# A minibinder on a bacterial ferritin

The surface this binder covers on its target, a bacterial ferritin, takes in the N-terminal tail, the helix that follows it, and neighbouring helices and loops further along the chain. It mixes hydrophobic side chains with many charged and polar ones. The binder is a helical protein of 82 residues. All structures and outcomes here are computed, and none has been checked by experiment.

Target sequence: MPQEYTLQQALRQAIQAKKDLRDFYLEVAEITEDPAGKKVLQRLCDEVGVNIGKFFKYYEKSDLGSLDEFLATLPDSKSVLLVELRRALDKNVHSRMARELAMREEKSMEESFRHAAKKMIDPLARNVFMEVADDAARHFAVIESEYEYQVTRVHESDVATYVRE

Starting binder: DKKEELRERLNEIRARHDGFDYELTDEEADELIEILRDFKELADDPFARKKYEIMREAIEEGTPEERRNAFEKLLFFAFFSD

Here is the predicted structure of the unmutated complex.
Amino acid sequence: MPQEYTLQQALRQAIQAKKDLRDFYLEVAEITEDPAGKKVLQRLCDEVGVNIGKFFKYYEKSDLGSLDEFLATLPDSKSVLLVELRRALDKNVHSRMARELAMREEKSMEESFRHAAKKMIDPLARNVFMEVADDAARHFAVIESEYEYQVTRVHESDVATYVRE
Amino acid sequence: DKKEELRERLNEIRARHDGFDYELTDEEADELIEILRDFKELADDPFARKKYEIMREAIEEGTPEERRNAFEKLLFFAFFSD
Repeated sequence: MPQEYTLQQALRQAIQAKKDLRDFYLEVAEITEDPAGKKVLQRLCDEVGVNIGKFFKYYEKSDLGSLDEFLATLPDSKSVLLVELRRALDKNVHSRMARELAMREEKSMEESFRHAAKKMIDPLARNVFMEVADDAARHFAVIESEYEYQVTRVHESDVATYVRE
Repeated sequence: DKKEELRERLNEIRARHDGFDYELTDEEADELIEILRDFKELADDPFARKKYEIMREAIEEGTPEERRNAFEKLLFFAFFSD
């Protein structure tokens, strides 16, 4: 840790990372044609918005404005997650790639936020990072379940001439 | 170990600045590019390597704000990811 890498610095980065993820789910939901898949993505988007709100409660700086103003800001053009989504979409890559990006990001966030929680002296801060990490783990499991369903359906269709299993 | 050495170098750069609205110097950007090269070489995961590459591009080619934001993301990633 930097000698004074503060709770406020960690909160600011966590807030921005979650904003990027929320924007990711919103964009993917908008282009998803399958109604069930779209609903899942919209719910994930909403839950990530709740995560941002939990962090915002402890964020003491005013540089992001209100929660509603912040959530309304344009997506960050330099977000790794959003840049990779845009590359996948520009190449007309299947929604499978978008889901793989989401799964990797949720896993990375879970691990990072649990690690950050372990380094927090403030018990309230520790609890918030752990609670949001638990949400990331649950989101990963939801997407993994949907990804396995989609892959299985594609494999069954593609493997119509092969042995299943 | 090498990762801890890299973290210490990041700390030293960050300690030169107050608040969230600072500007990195070109010398600091050059040092960050070297640090990112080393992190990228240490990474086994292709997705992690892509994250480091995008951060490097932002620091090398971005505006002062983009450069600073990439550095703050790198700090968080370096200290709290694996």

Each round modifies the current lead, the best design so far, and is judged against it.

## Helices 3 and 4 and the body of the binder

Round 1 makes the substitution F47Y in binder helix 3, where phenylalanine packs against target Leu101 and Arg104. The variant comes out ahead in the prediction and becomes the current lead. Tyr47 lies against target Val80 and Arg104 and hydrogen-bonds to Glu105, while binder Phe80 loses touch with target His115. Tyrosine probably suits this partly charged patch because it keeps the ring and adds a hydroxyl for the carboxylate.

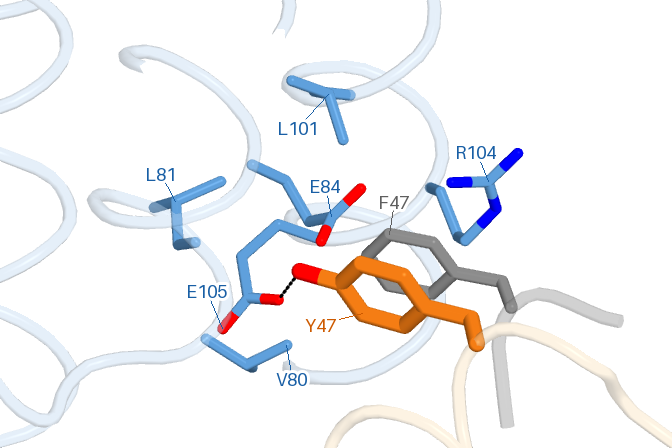
F47Y near target Val80, Leu101, Arg104 and Glu105, with the old side chain gray, the new one orange and target residues blue. The close-ups each come from a single predicted structure, whose polar contacts are dashed; the text counts only contacts that most of the models share.

Round 2 pairs K50V in helix 3 with E72D in helix 4. Lys50 packs against target Glu84 and forms a salt bridge with it; Glu72 only grazes target Tyr5, Gln9 and Gln13. Together they are predicted to destabilize the complex severely, and both are dropped. The binder can no longer be placed with confidence, so its new contacts are unknown. Losing the salt bridge is a plausible cause, though either substitution could also weaken its helix.

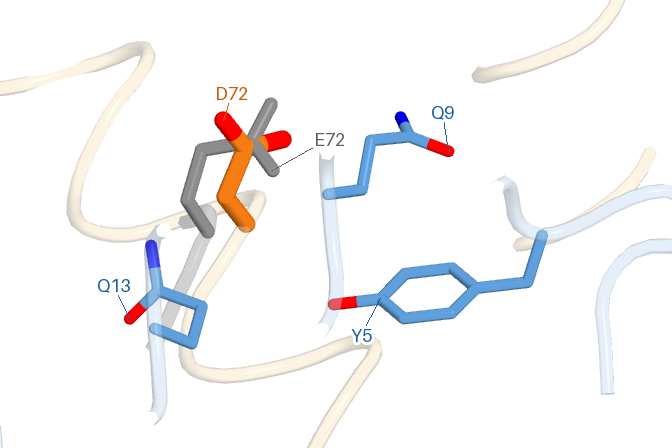
E72D beside target Tyr5, Gln9 and Gln13.

Round 3 tries L36I in helix 2, at a leucine with no lasting target contact. The substitution is predicted to be harmless but brings no gain, so the lead stands. Isoleucine also stays off the interface, although binder Phe80 regains target His115. The similar size and hydrophobicity of the two side chains probably explain the tolerance.

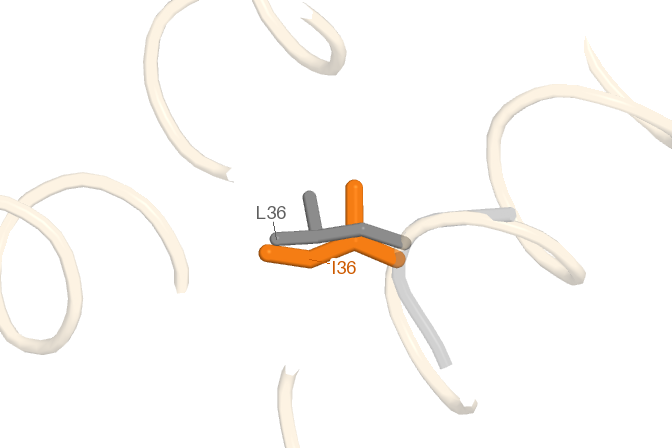
L36I, with no target residue close enough to draw.

Round 4 introduces F76H in helix 4, where the phenyl ring nestles among target Tyr5, Ala10, Gln13 and Phe113. This design falls far behind in the prediction and is discarded. His76 keeps target Gln13 and hydrogen-bonds to Tyr5 and Ser112, but gives up Ala10 and Phe113. Binder Ser81 also loses its hydrogen bond to target Ser112. The new polar bonds apparently cannot repay the loss of hydrophobic packing in this pocket.

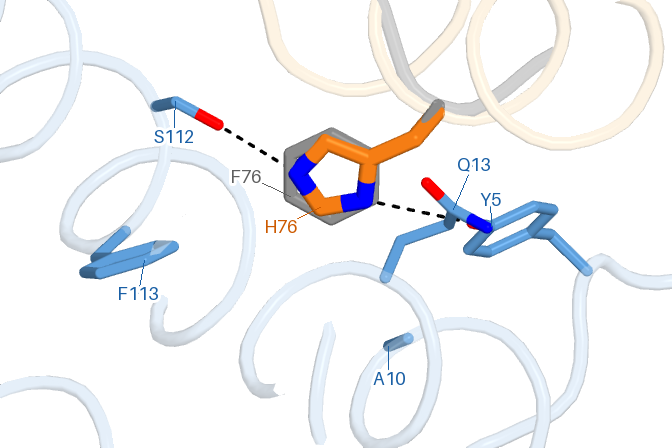
F76H among target Tyr5, Ala10, Gln13, Ser112 and Phe113.

Round 5 makes P46E near the start of helix 3, where proline has no steady partner on the target. It is predicted to improve binding and is carried forward. Glu46 finds no partner either, but neighbouring Tyr47 now also packs against target Glu84 and Leu101. The effect is probably indirect: removing the rigid proline may let the helix seat the tyrosine better.

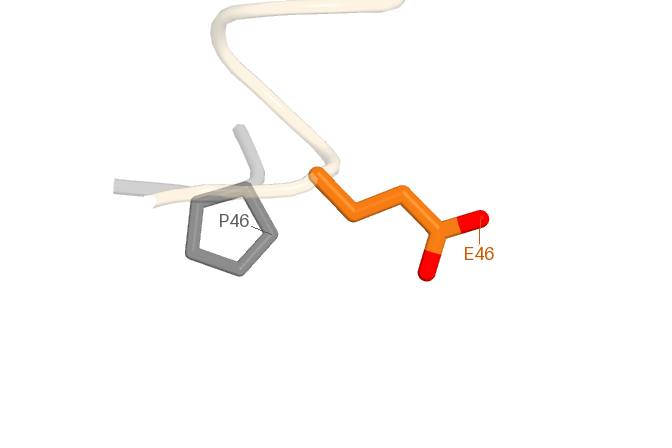
P46E, with no target residue within drawing range.

## The target's N-terminal tail and the binder's periphery

Round 6 combines A15S in helix 1 with F79Y in helix 4. Ala15 makes no consistent contact, and Phe79 rests on target Pro2. The pair is predicted to be helpful, and both join the lead. Ser15 remains free, whereas Tyr79 packs against target Met1 and Tyr5 and hydrogen-bonds to the Met1 backbone. A polar-tipped ring could suit the tail's exposed backbone, but neither substitution is tested alone.

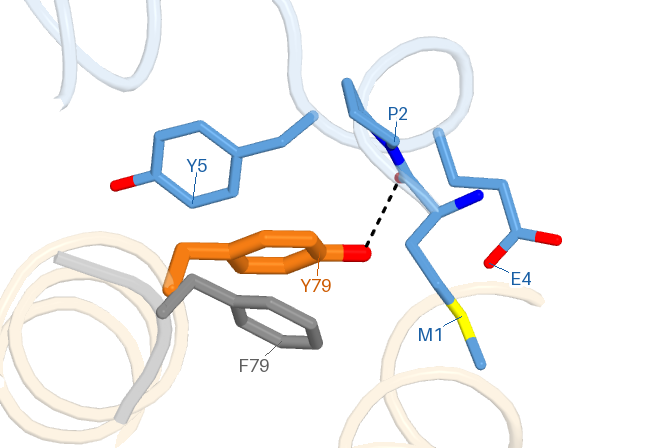
F79Y next to target Met1, Pro2, Glu4 and Tyr5.

Round 7 tests E41D in helix 2, at a glutamate that does not engage the target. The variant draws level in the prediction and is not kept. Asp41 is equally uninvolved, and shortening an acidic side chain off the interface presumably changes little.

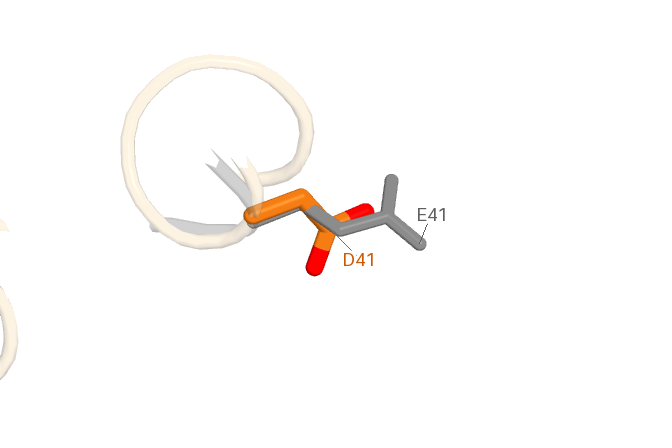
E41D, too far from the target for any of its residues to be drawn.

Round 8 changes two binder loop positions, D45N and S81A. Asp45 has no regular contact, while Ser81 hydrogen-bonds to target Ser112. Predicted binding is essentially unchanged, and the lead stays as it is. Neither new residue holds on to the target. The serine's hydrogen bond therefore looks dispensable, unless D45N offsets its loss.

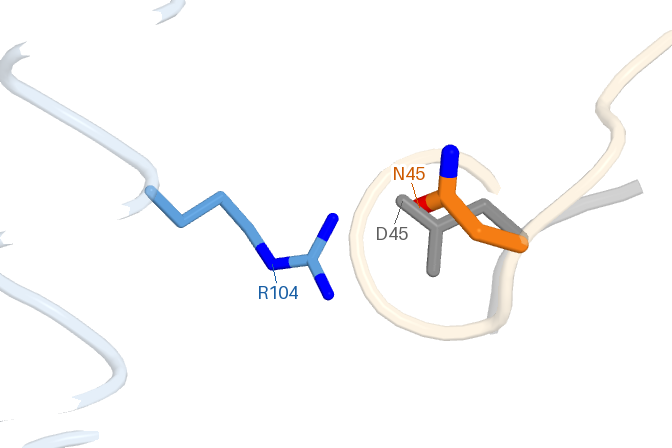
D45N in the vicinity of target Arg104.

## Around target Asp76 and Val80

Round 9 brings L32A in helix 2, M55Y in helix 3 and K73R in helix 4. Leu32 and Met55 lack stable target contacts; Lys73 forms a salt bridge with target Asp76. The combination is predicted to stabilize the complex and becomes the current lead.

Ala32 stays off the interface, Tyr55 reaches target Val80, and Arg73 bridges both Asp20 and Asp76 while packing against Ser79. Binder Tyr47 adds packing against target Glu105 and Ser108, binder Phe20 trades target Gln8 for Asp63, and binder Ile54 leaves target Lys78. Arginine's broad guanidinium group is well shaped to span two carboxylates, and the new ring covers a hydrophobic valine. Either may contribute, but the credit cannot be divided.

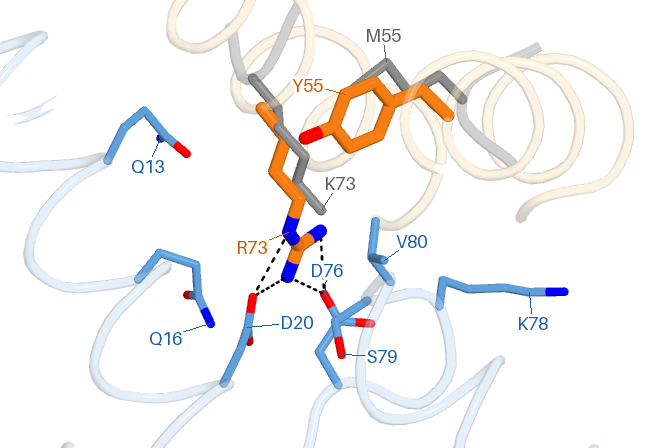
K73R and M55Y near target Asp20, Asp76, Ser79 and Val80.

## Helix 1 and the surface around target Tyr5

Round 10 places E8R and N11V in helix 1. Glu8 has no steady contact, and Asn11 just brushes target Gln3 and Tyr5. In the prediction this pair comes out ahead, so both are retained. Arg8 remains unpartnered, while Val11 packs against target Gln3 and Glu4. Binder Arg14, Phe76 and Tyr79 pick up target Gln9, Ala14 and Lys119, respectively, and binder Phe20 withdraws from target Tyr59, Lys61 and Asp63. Valine may offer the tail a better packing surface, although the charge reversal at position 8 could matter too.

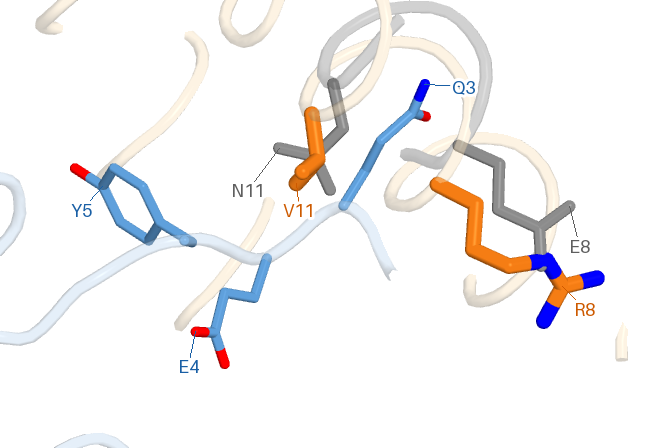
N11V and E8R alongside target Gln3, Glu4 and Tyr5.

Round 11 makes L75V and F77L in helix 4. Leu75 packs against target Tyr5, and Phe77 skims target Ser108 and Ser112. The substitutions are predicted to impair binding and are set aside. Val75 still meets Tyr5, and Leu77 barely reaches Ser112. Binder Arg73 loses target Ser79, while binder Phe20 recovers target Tyr59. These small shifts do not clearly explain the result; the smaller side chains may support helix 4 less well.

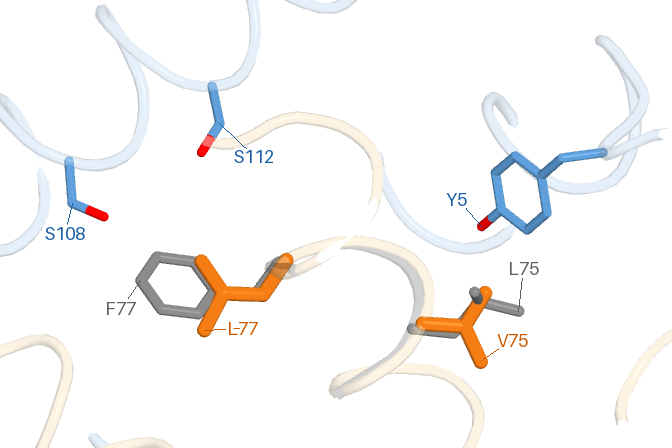
L75V and F77L with target Tyr5, Ser108 and Ser112.

Round 12 tries F80Y at the end of helix 4, where the ring lies among target Tyr5, Ala10, Ser112, His115, Ala116 and Lys119. It is predicted to be neutral, and phenylalanine stays. Tyr80 keeps the same packing and adds a backbone hydrogen bond with target His115. The ring seems to do the work, with no evident benefit from the hydroxyl.

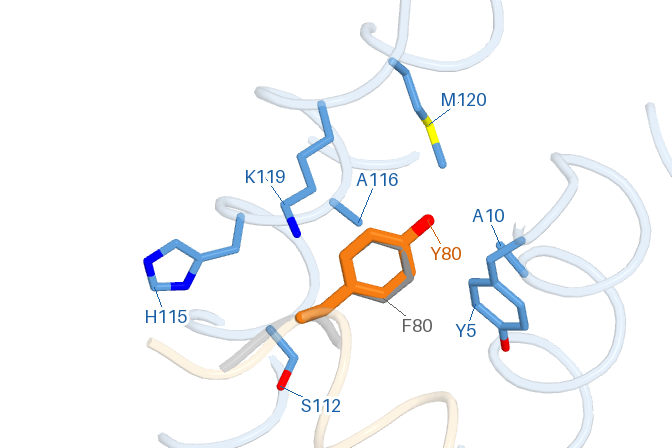
F80Y surrounded by target Tyr5, Ala10, Ser112, His115, Ala116 and Lys119.

Round 13 couples S15H in helix 1 with K51Q in helix 3. Ser15 by now touches target Gln3. Lys51 packs against target Val80, forms a salt bridge with Glu105 and hydrogen-bonds to Ser108. The pair is predicted to be very harmful and is not adopted.

His15 packs against target Gln3 and Glu4 and hydrogen-bonds to the Glu4 backbone, but Gln51 retains only Val80. Binder Tyr47 loses its packing against target Glu105 and Ser108, and binder Lys50 its packing against target Glu84. Removing the positive charge likely loosens this network, though the bulkier histidine may share the blame.

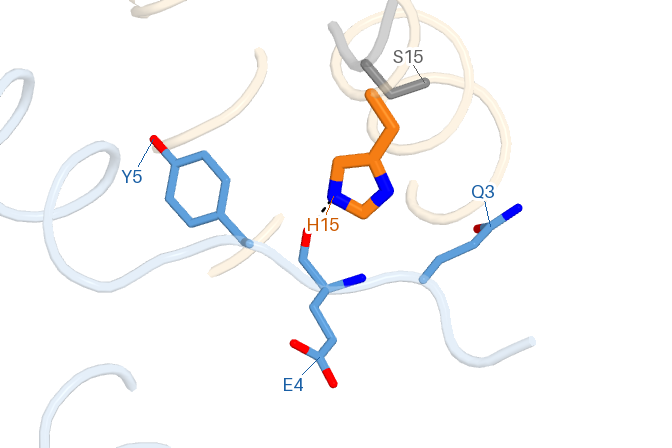
S15H against target Gln3, Glu4 and Tyr5.

Round 14 makes E12N in helix 1, where glutamate has only a glancing contact with target Gln3. The variant is neither ahead nor behind in the prediction, so the lead is unchanged. Asn12 makes no steady contact, suggesting that the original touch contributes little.

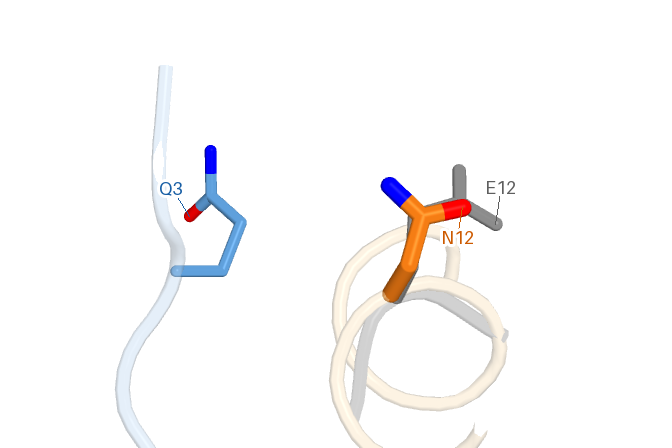
E12N near target Gln3.

## Around target Gln9 and Arg12

Round 15 combines R14A in helix 1 with F20D in the following loop. Arg14 packs against target Gln9, and Phe20 against target Gln9 and Arg12. Together they are predicted to impair binding sharply, and neither is kept.

Ala14 loses contact. Asp20 still packs against target Arg12 and forms salt bridges with Arg12 and Lys61, but sits close to the like-charged Asp63. Further away, binder Glu57 loses its salt bridge to target Arg87, and binder Glu72 and Arg73 leave target Gln13 and Ser79. Lost packing and charge repulsion may outweigh the new ion pairs, though the two substitutions cannot be judged separately.

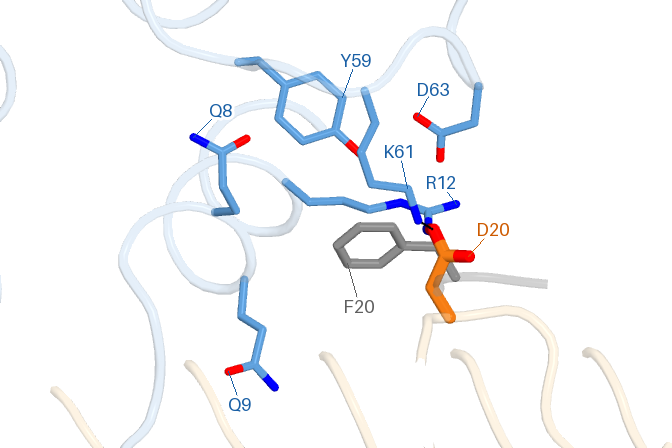
F20D among target Gln9, Arg12, Lys61 and Asp63.

## The assembled interface

The best design overall is the lead from round 10. It carries E8R, N11V, A15S, L32A, P46E, F47Y, M55Y, K73R and F79Y, and comes out far ahead of the starting binder in the prediction, with a confidently modelled interface.

Final binder: DKKEELRRRLVEIRSRHDGFDYELTDEEADEAIEILRDFKELADDEYARKKYEIYREAIEEGTPEERRNAFERLLFFAYFSD

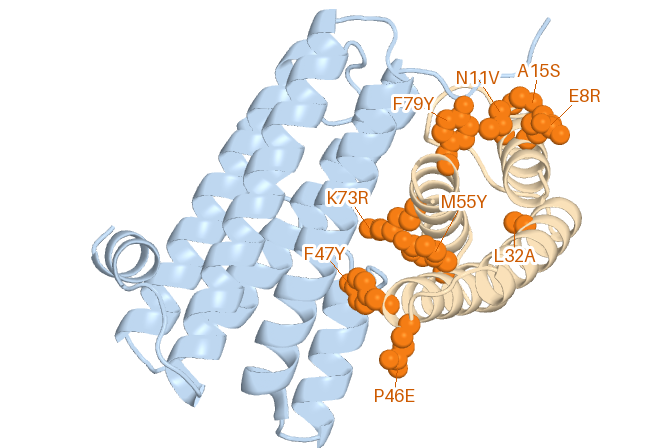
The whole final complex, with the target pale blue, the binder pale orange and side chains that differ from the start as orange spheres.

## What this target wants

The predictions favor aromatic packing from binder helix 4. Position 76 prefers phenylalanine to histidine in the pocket lined by target Tyr5, Ala10 and Phe113, while position 80 accepts phenylalanine or tyrosine. Along helix 3, they favor tyrosine at 47 to hydrogen-bond with target Glu105, and glutamate over proline at 46.

Substitutions made in groups give less certain guidance. The favored designs have lysines at binder positions 50 and 51 facing target Glu84 and Glu105, and arginine at 73 between target Asp20 and Asp76. They cover target Val80 with Ile54 and Tyr55, and meet the target's tail with Val11 and Tyr79.

The predictions argue against exchanging hydrophobic packing for polar bonds at binder position 76. They also disfavor the combinations that remove either lysine's charge, shrink Leu75 and Phe77, or replace Arg14 and Phe20 with alanine and aspartate. Conservative changes at binder positions 12, 36 and 41 make little predicted difference.